The target was putative ripening-related protein 6, a eukaryotic protein, and the chain used here may represent just one domain of it.

Target sequence: MTVNGFQRGESGGGPSECDGRYHDDRLMLAALSTGWYAGGSRCLRMIRVTSTQTGRSVLAQVVDEWDSRRGCRDNIVDTSTAVWAALGLDTNVGEVPVSWSDA

The site combined strands with neighbouring loops, and the binder placed against it was a nanobody of 116 residues.

Starting design: QVQLVESGGGLVQPRGSLRLSCAASGFTFDEYIMSWYRQAPGKEREMVSTISSSGSVTNYSDSVKGRFTISRDNAKNTVYLHMNSLKPEDTAVYYCNANTDLDIPWGQGTQVTVSS

Structure prediction before any mutation:
């Protein structure tokens, strides 16, 4: 899991792929690698993200694609700072292992 | 105060139809993605449908796809679930909610019962 900015001018770049909008980073948001994004079939659906480090689980809403076909990795859940905080994780770590499932 | 109030449930025959409503107050409704959930006895709450803040993008669980339609009216702060071709397995309490934070309380829900 990596951290993403979903707002205009942040690390996520342009508007979210699912709905063409920027979103507030205080919301529980996720972007999925292309294979998991599944051509938009997961758009606006909830996924359960589980930290292997803290044992906590939270729900996050899929709003964007992490485009694996443009050089991005194919195994990334890229989430808002709100998801990191709710899992009890420090975004300064940059990347942490998680599991996720459809919710 | 933030409030979500579900209504429109009832007892229906198989292959019947219902329209559920969710009236929202106390927050800026047109800024948020809205979702319908259901919980059957002895099961976990599951998402059945979701709709973008503008209403332009929708999604459905596989179990309801093609039978249920989500819509919203931002002028009335209301989200709807039109349910067609109802089946006994659709029997549940239906709830609406939004991805705003963890502090939005779940409403009482509205009971949908499809007779077998």
């Amino acid at each position: 899991m990596t951290v993403n900015g979903f707002q205009r001018g942040e690390s996520g770049g342009g508007p979210s792929e699912c709905d063409g909008r920027y979103h507030d980073d205080r919301l529980m948001l996720a972007a999925l690698s292309t294979g998991w994004y599944a051509g938009g079939s997961r758009c606006l659906r909830m996924i359960r993200v589980t930290s292997t480090q803290t044992g906590r689980s939270v729900l996050a809403q899929v709003v964007d694609e992490w485009d694996s076909r443009r050089g991005c990795r194919d195994n990334i859940v890229d989430t808002s700072t709100a998801v990191w905080a709710a899992l009890g994780l420090d975004t300064n770590v940059g990347e942490v292992p998680v599991s996720w499932s459809d919710a | 105060q933030v409030q979500l109030v579900e209504s429109g449930g009832g007892l229906v025959q198989p292959r019947g139809s219902l329209r559920l409503s969710c009236a929202a107050s106390g927050f800026t409704f047109d800024e948020y993605i809205m979702s319908w959930y259901r919980q059957a006895p002895g099961k976990e709450r599951e998402m059945v449908s979701t709709i973008s803040s503008s209403g332009s993008v929708t999604n459905y669980s596989d179990s309801v796809k093609g039978r249920f339609t989500i819509s919203r009216d931002n002028a009335k702060n209301t989200v709807y679930l039109h349910m067609n071709s109802l089946k006994p397995e659709d029997t549940a309490v239906y709830y609406c909610n939004a991805n705003t934070d963890l502090d939005i309380p779940w409403g009482q829900g509205t009971q949908v019962t499809v007779s077998s």

Numbering runs sequentially along each chain and follows no antibody scheme. All structures and effects described here came from computation, and none was measured in an experiment.

The target's strands contributed Leu29, Cys43, Leu44, Arg45, Met46, Leu59 and Gln61 to the site. Its loops added Cys18, Asp19, Arg21, His23, Arg26, Leu27, Met28, Ser41, Arg42 and Val63. In the starting model, the binder's CDR1 lay against target Leu27 and Gln61, CDR2 covered the region around Leu44, and CDR3 met Met28 and Gln61. Binder Met47, in the framework, rested on target Arg45.

Round 1 made the change S52N in CDR2. The variant was predicted to be about as able to bind the target as the starting design. Binder Ser52 had only grazed target Leu44, and the longer asparagine brushed Asp19 and Arg21 as well. Elsewhere, the backbone of binder Tyr60 gained a hydrogen bond to target Arg45, while binder Thr50 lost its bond to the Leu44 backbone. Gain and loss may have cancelled, and the starting design was retained.

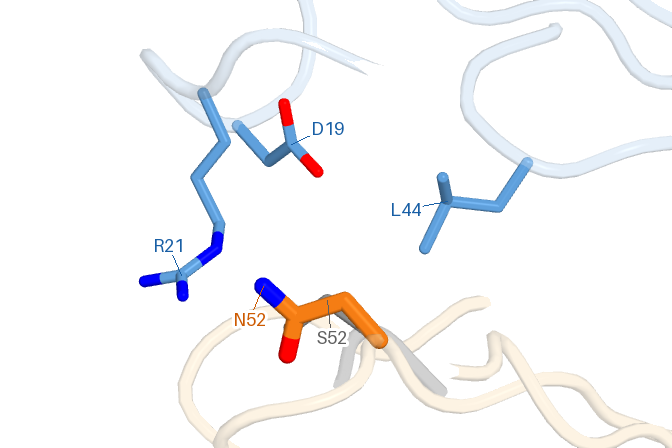
S52N beside target Asp19, Arg21 and Leu44, with the old side chain in gray, the new one in orange and target residues in blue. In every panel, a dashed line is a polar contact in that particular model; some don't hold up in repeat predictions, and the text doesn't count them.

Round 2 tried I33L in CDR1. Applied to this binder, it was predicted to be highly detrimental to binding. Binder Ile33 had rested against target Gln61, but with leucine the complex could not be modelled reliably. The two side chains are the same size and branch at different carbons, so shape may have mattered, although there were no new contacts to inspect. Ile33 stayed.

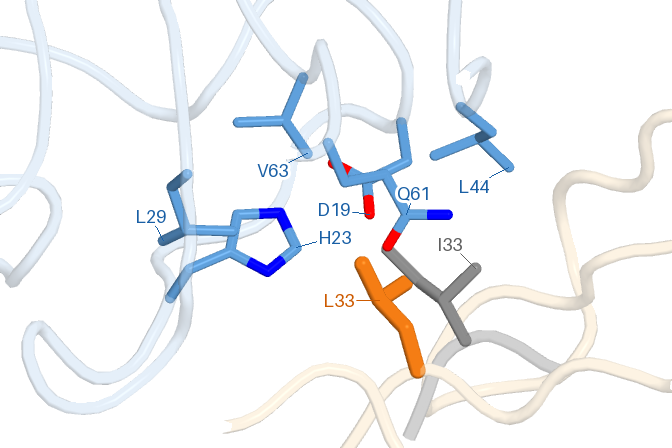
I33L among target Asp19, His23, Leu29, Leu44, Gln61 and Val63.

Round 3 introduced T50A in CDR2. It would seem that this left predicted affinity higher. Binder Thr50 had lain against target Leu44 and made hydrogen bonds to its backbone and to Gln61. Alanine kept only the nonpolar contact with Leu44. A buried hydroxyl must give up its bonds to water, and perhaps this one had not repaid that cost, or the smaller residue let the surfaces settle together. The T50A variant became the best design so far.

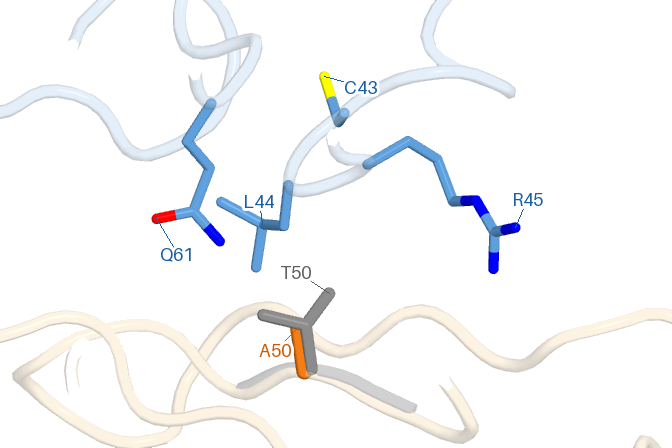
T50A beside target Cys43, Leu44, Arg45 and Gln61.

Round 4 moved to CDR3 with T100N. My read of the prediction: probably no real difference in affinity. Binder Thr100 had touched target Leu27, Leu29 and Gln61 and shared a backbone hydrogen bond with Met28. Asparagine instead lay against Met28 and Met46 and bonded to the Leu59 backbone. Binder Asn99 gained contact with target Leu27 and binder Asp103 formed a salt bridge with target Arg26, but binder Leu102 left Met28. The loop apparently traded one arrangement for a comparable one, and the change was set aside.

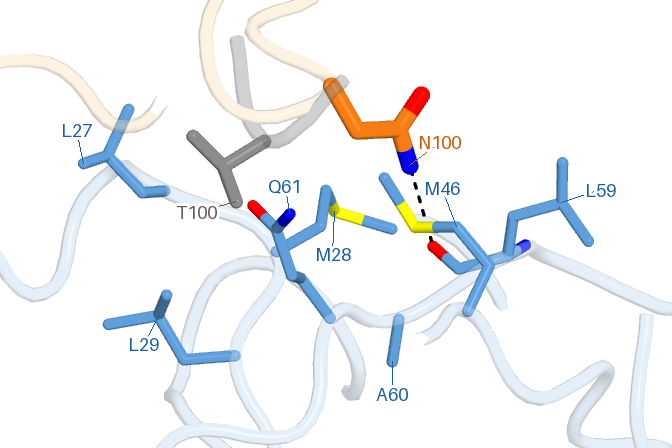
T100N with target Leu27, Met28, Leu29, Met46, Leu59 and Gln61.

Round 5 paired I33V with S52D. So here was the deal with this variant: it was predicted to bind far worse. In the best design so far, binder Ile33 sat against target Leu44 and Gln61, while binder Ser52 skimmed Asp19 and Leu44. The variant had no dependable placement on the target. Valine could have left a gap, or aspartate could have been repelled by target Asp19, but the two effects could not be separated. Neither change was kept.

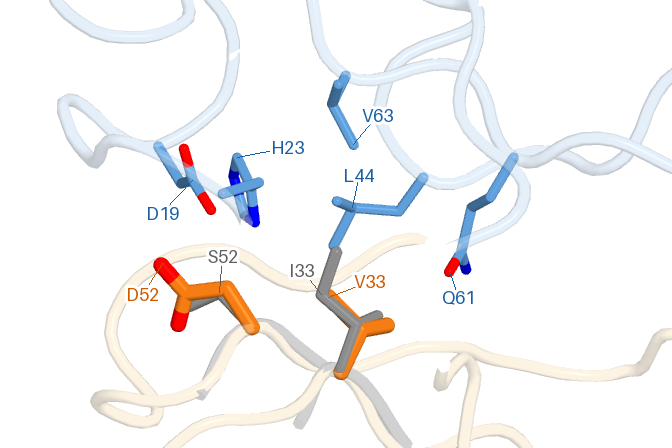
I33V and S52D laid onto the earlier design's pose, near target Asp19, His23, Leu44, Gln61 and Val63.

Round 6 tested N99M in CDR3, which was expected to leave the binder better able to bind the target. In the best design so far, binder Asn99 lay against target Met46, and methionine kept that partner. A flexible, nonpolar side chain plausibly suited Met46 better than a polar amide did. Binder Asp101 also gained a salt bridge with target Arg26, so some of the benefit may have been indirect. N99M was carried forward with T50A.

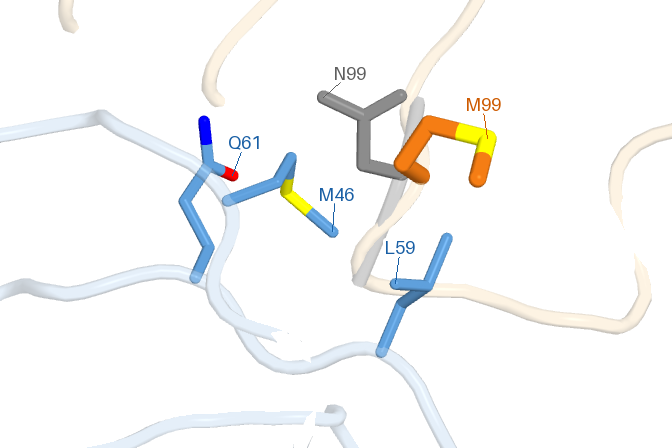
N99M beside target Met46, Leu59 and Gln61.

Round 7 made the change L102F, also in CDR3. In this binder, it was predicted to be detrimental to binding. Both leucine and phenylalanine rested on target Met28, so the contacts alone did not explain the result. The rigid ring may have fitted that surface less comfortably than leucine, and it found no additional partner. The binder kept Leu102.

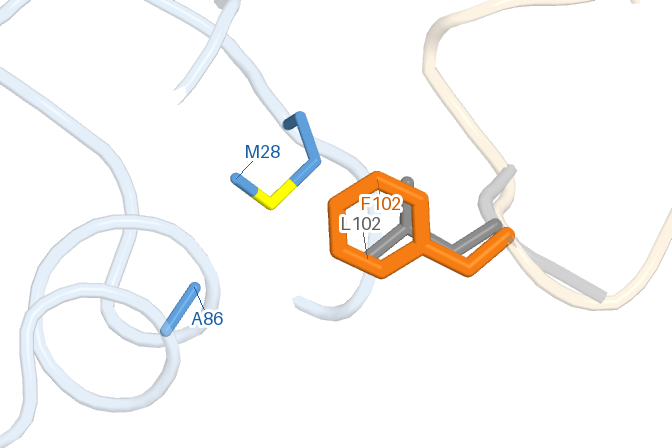
L102F near target Met28 and Ala86.

Round 8 combined Y32L in CDR1 with T100N. Together, it seemed, they left computed affinity higher. Binder Tyr32, which by then was hydrogen bonded to target Arg26, gave way to a leucine nestled against target Leu27. Binder Asn100 preserved threonine's contacts with target Leu27, Leu29 and Gln61 and its backbone bond to Met28, and it added packing against Met28 and a hydrogen bond to Gln61.

Pairing leucine with leucine and amide with amide made chemical sense. However, T100N had been neutral in an earlier background and Y32L was never tried alone, so neither could take sole credit. Both entered the best design so far.

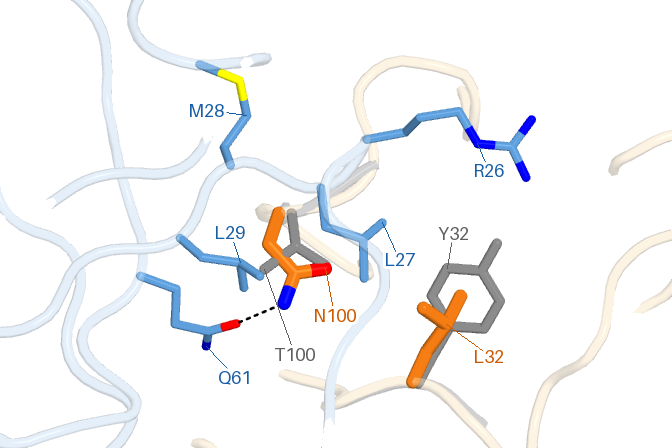
Y32L and T100N with target Arg26, Leu27, Met28, Leu29 and Gln61.

Round 9 brought S35H in CDR1 together with M99L. My read on the pair: probably a large loss in modelled affinity. Binder Ser35 had scarcely reached target Gln61, whereas histidine made a hydrogen bond to it. Leucine at binder position 99 still met target Met46, but binder Asn100 lost contact with target Leu29. The bulkier histidine or the branched leucine may have displaced CDR3, and the new hydrogen bond evidently did not compensate. Both changes were discarded.

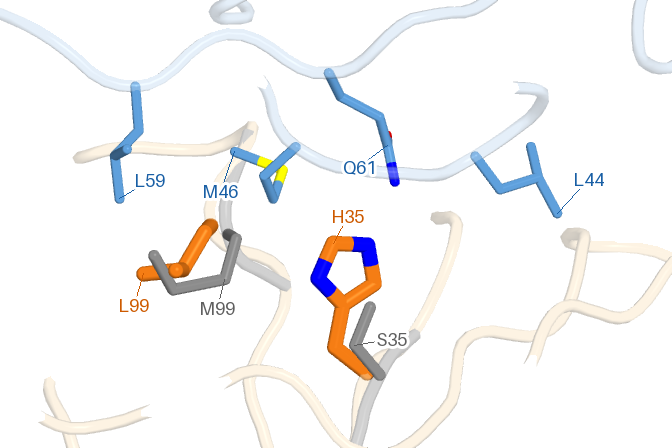
S35H and M99L near target Leu44, Met46, Leu59 and Gln61.

Round 10 made two changes in CDR2, S53Y and T58I. The deal here was that the variant was computed to bind far worse. Binder Ser53 had made a hydrogen bond to target Arg21, and tyrosine replaced that bond with packing against the arginine. Binder position 58 only brushed target Leu44 with either residue. The lost hydrogen bond was the visible difference, although this round alone could not assign the blame. Neither change was retained.

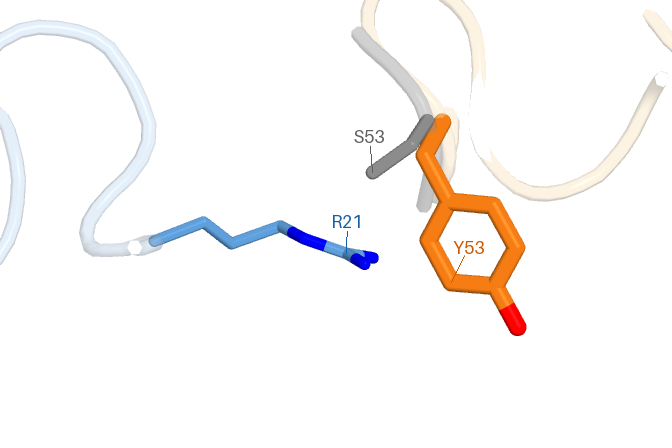
S53Y beside target Arg21.

Round 11 returned to CDR1 with I33F. The model left this variant just about as able to bind as the best design so far. Phenylalanine maintained isoleucine's contacts with target Leu44 and Gln61 and extended to Asp19, His23 and Val63. There was apparently room for a ring, which argued against size as the trouble with leucine. Yet touching more residues brought no predicted advantage, and Ile33 remained.

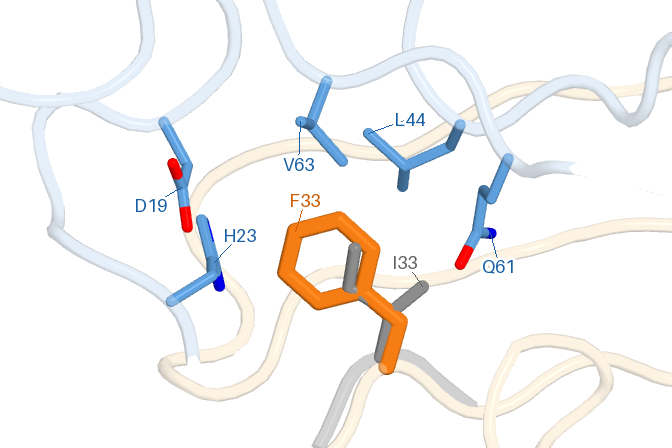
I33F among target Asp19, His23, Leu44, Gln61 and Val63.

Round 12 examined S53Y alone. Applied by itself, it was predicted to harm binding. Again the hydrogen bond to target Arg21 gave way to packing, which suggested that serine's short reach placed a hydroxyl where tyrosine could not. The loss was smaller than in round 10, so T58I had probably added to the damage there. The binder kept Ser53.

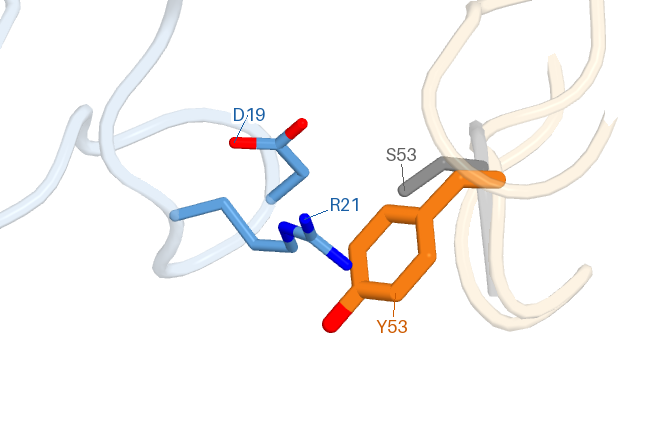
S53Y with target Asp19 and Arg21.

Round 13 joined S35L with S52F. It would appear that they left predicted affinity much lower. Both binder serines had made only glancing contacts, Ser35 with target Gln61 and Ser52 with target Asp19 and Leu44. The variant sat differently on the target, with Phe52 against target Met46 and Ala103 and Leu35 lacking any consistent partner. One or both larger side chains may have been too bulky for the original arrangement. The serines stayed.

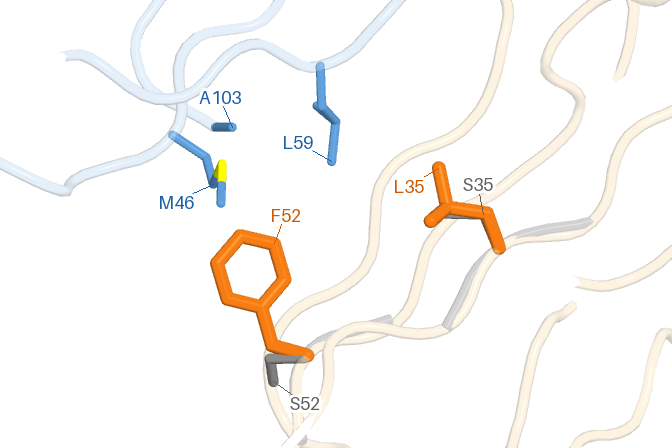
S35L and S52F near target Met46, Leu59 and Ala103, with the old binder laid onto the new pose.

Round 14 tried I33R. As I read the prediction, this was probably a large loss in affinity. Where isoleucine had lain against target Leu44 and Gln61, arginine yielded no trustworthy model of the complex. Burying a long, charged side chain in partly nonpolar surroundings may have been too costly, even with target Asp19 nearby. The change was dropped.

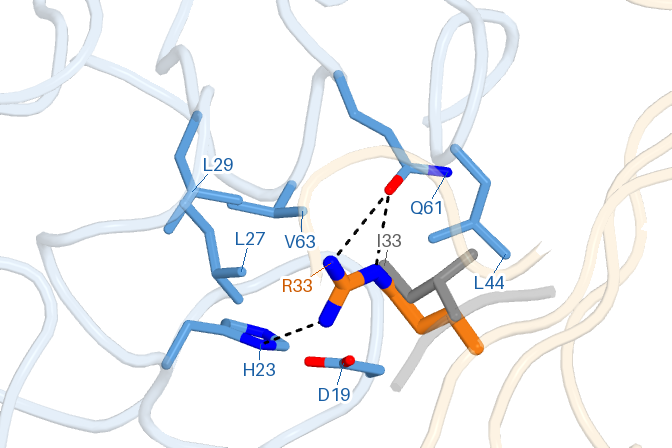
I33R among target Asp19, His23, Leu27, Leu29, Leu44, Gln61 and Val63.

Round 15 made the change D30L in CDR1. So here was the upshot: it was predicted to bind about the same. Neither aspartate nor leucine held a lasting contact with the target, which probably explained why removing a charge mattered so little. The best design so far was unchanged.

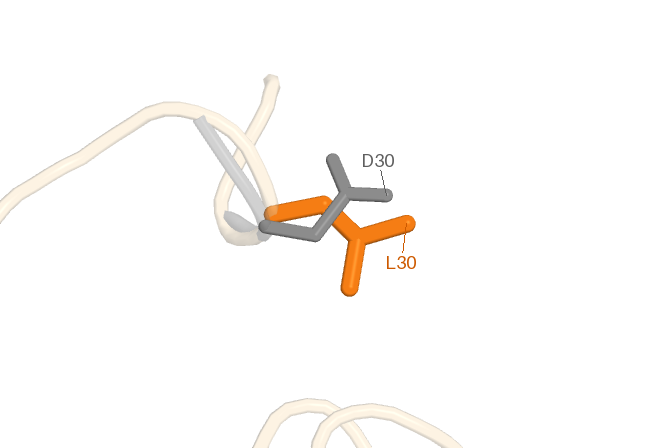
D30L, with no target residue close enough to be drawn.

Round 16 introduced I51L in CDR2. This variant was expected to be better able to bind the target. Both isoleucine and leucine only grazed target Leu44, so direct contacts offered no explanation. The different branching might have adjusted how CDR2 sat against the rest of the nanobody. I51L was carried forward.

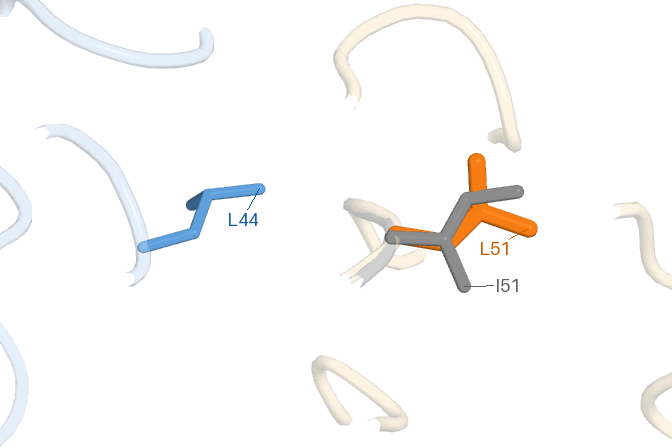
I51L beside target Leu44.

Round 17 tested D101Q in CDR3. Applied to this binder, it was predicted to be strongly detrimental to binding. Binder Asp101 had formed a salt bridge with target Arg26 while resting against Leu27. Neutral glutamine kept the Leu27 contact but lost the bridge, which pointed to the negative charge as the important feature. Asp101 was retained.

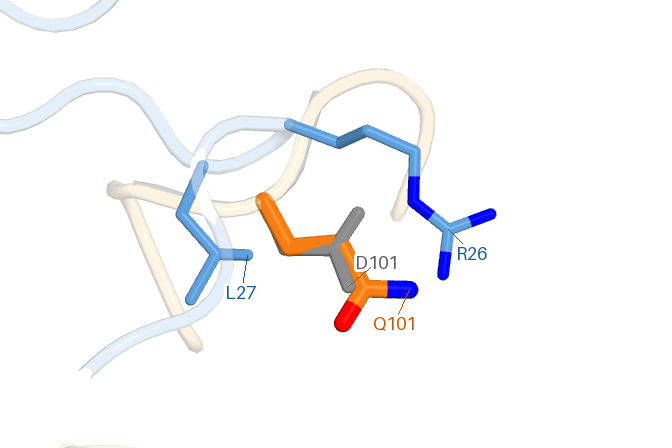
D101Q with target Arg26 and Leu27.

Round 18 tried N100H. It would seem that this left computed affinity far lower. Histidine reproduced asparagine's contacts with target Leu27, Met28, Leu29 and Gln61, hydrogen bonds included. However, binder Leu32 parted from target Leu27, and binder Asp101 lost its salt bridge to target Arg26. The ring was apparently accommodated at its neighbours' expense, and Asn100 stayed.

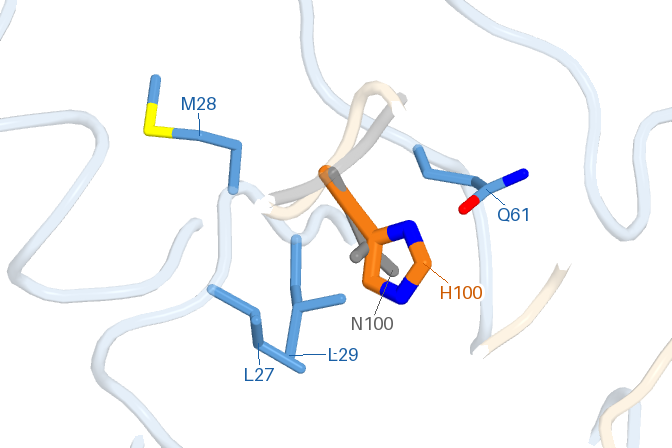
N100H among target Leu27, Met28, Leu29 and Gln61.

The best design overall was the one from round 16, carrying Y32L, T50A, I51L, N99M and T100N. It was predicted to bind far better than the starting design, and its interface was modelled with confidence.

Final design: QVQLVESGGGLVQPRGSLRLSCAASGFTFDELIMSWYRQAPGKEREMVSALSSSGSVTNYSDSVKGRFTISRDNAKNTVYLHMNSLKPEDTAVYYCNAMNDLDIPWGQGTQVTVSS

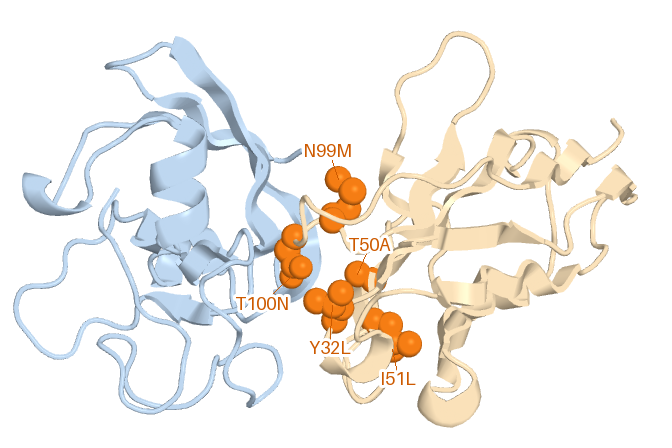
The whole final complex, with the target in pale blue, the binder in pale orange and the side chains that differ from the start as orange spheres.

Taken together, the predictions favored a binder that covered this target's nonpolar side chains and supplied well-placed polar partners beside them. In CDR3, that meant methionine at 99 against target Met46, asparagine at 100 bonding to Gln61 and the Met28 backbone, a negative charge at 101 for Arg26, and leucine at 102 on Met28. In CDR1, it meant leucine at 32 against target Leu27, adopted jointly with Asn100, and isoleucine or phenylalanine at 33 over Leu44 and Gln61. In CDR2, the predictions preferred a small alanine at 50 against target Leu44, leucine at 51, and serine at 53 for Arg21. Binder Met47, Val57 and Asn59 completed the interface around target Leu44 and Arg45 but were never varied.

The predictions disfavored leucine or arginine at binder position 33, the aromatic replacements tried at 53, 100 and 102, and loss of the charge at 101. Bulky residues at 35 and 52 also warranted caution, although that evidence came only from paired changes. An added contact was no guarantee of a predicted gain, especially when neighbouring contacts were lost along the way.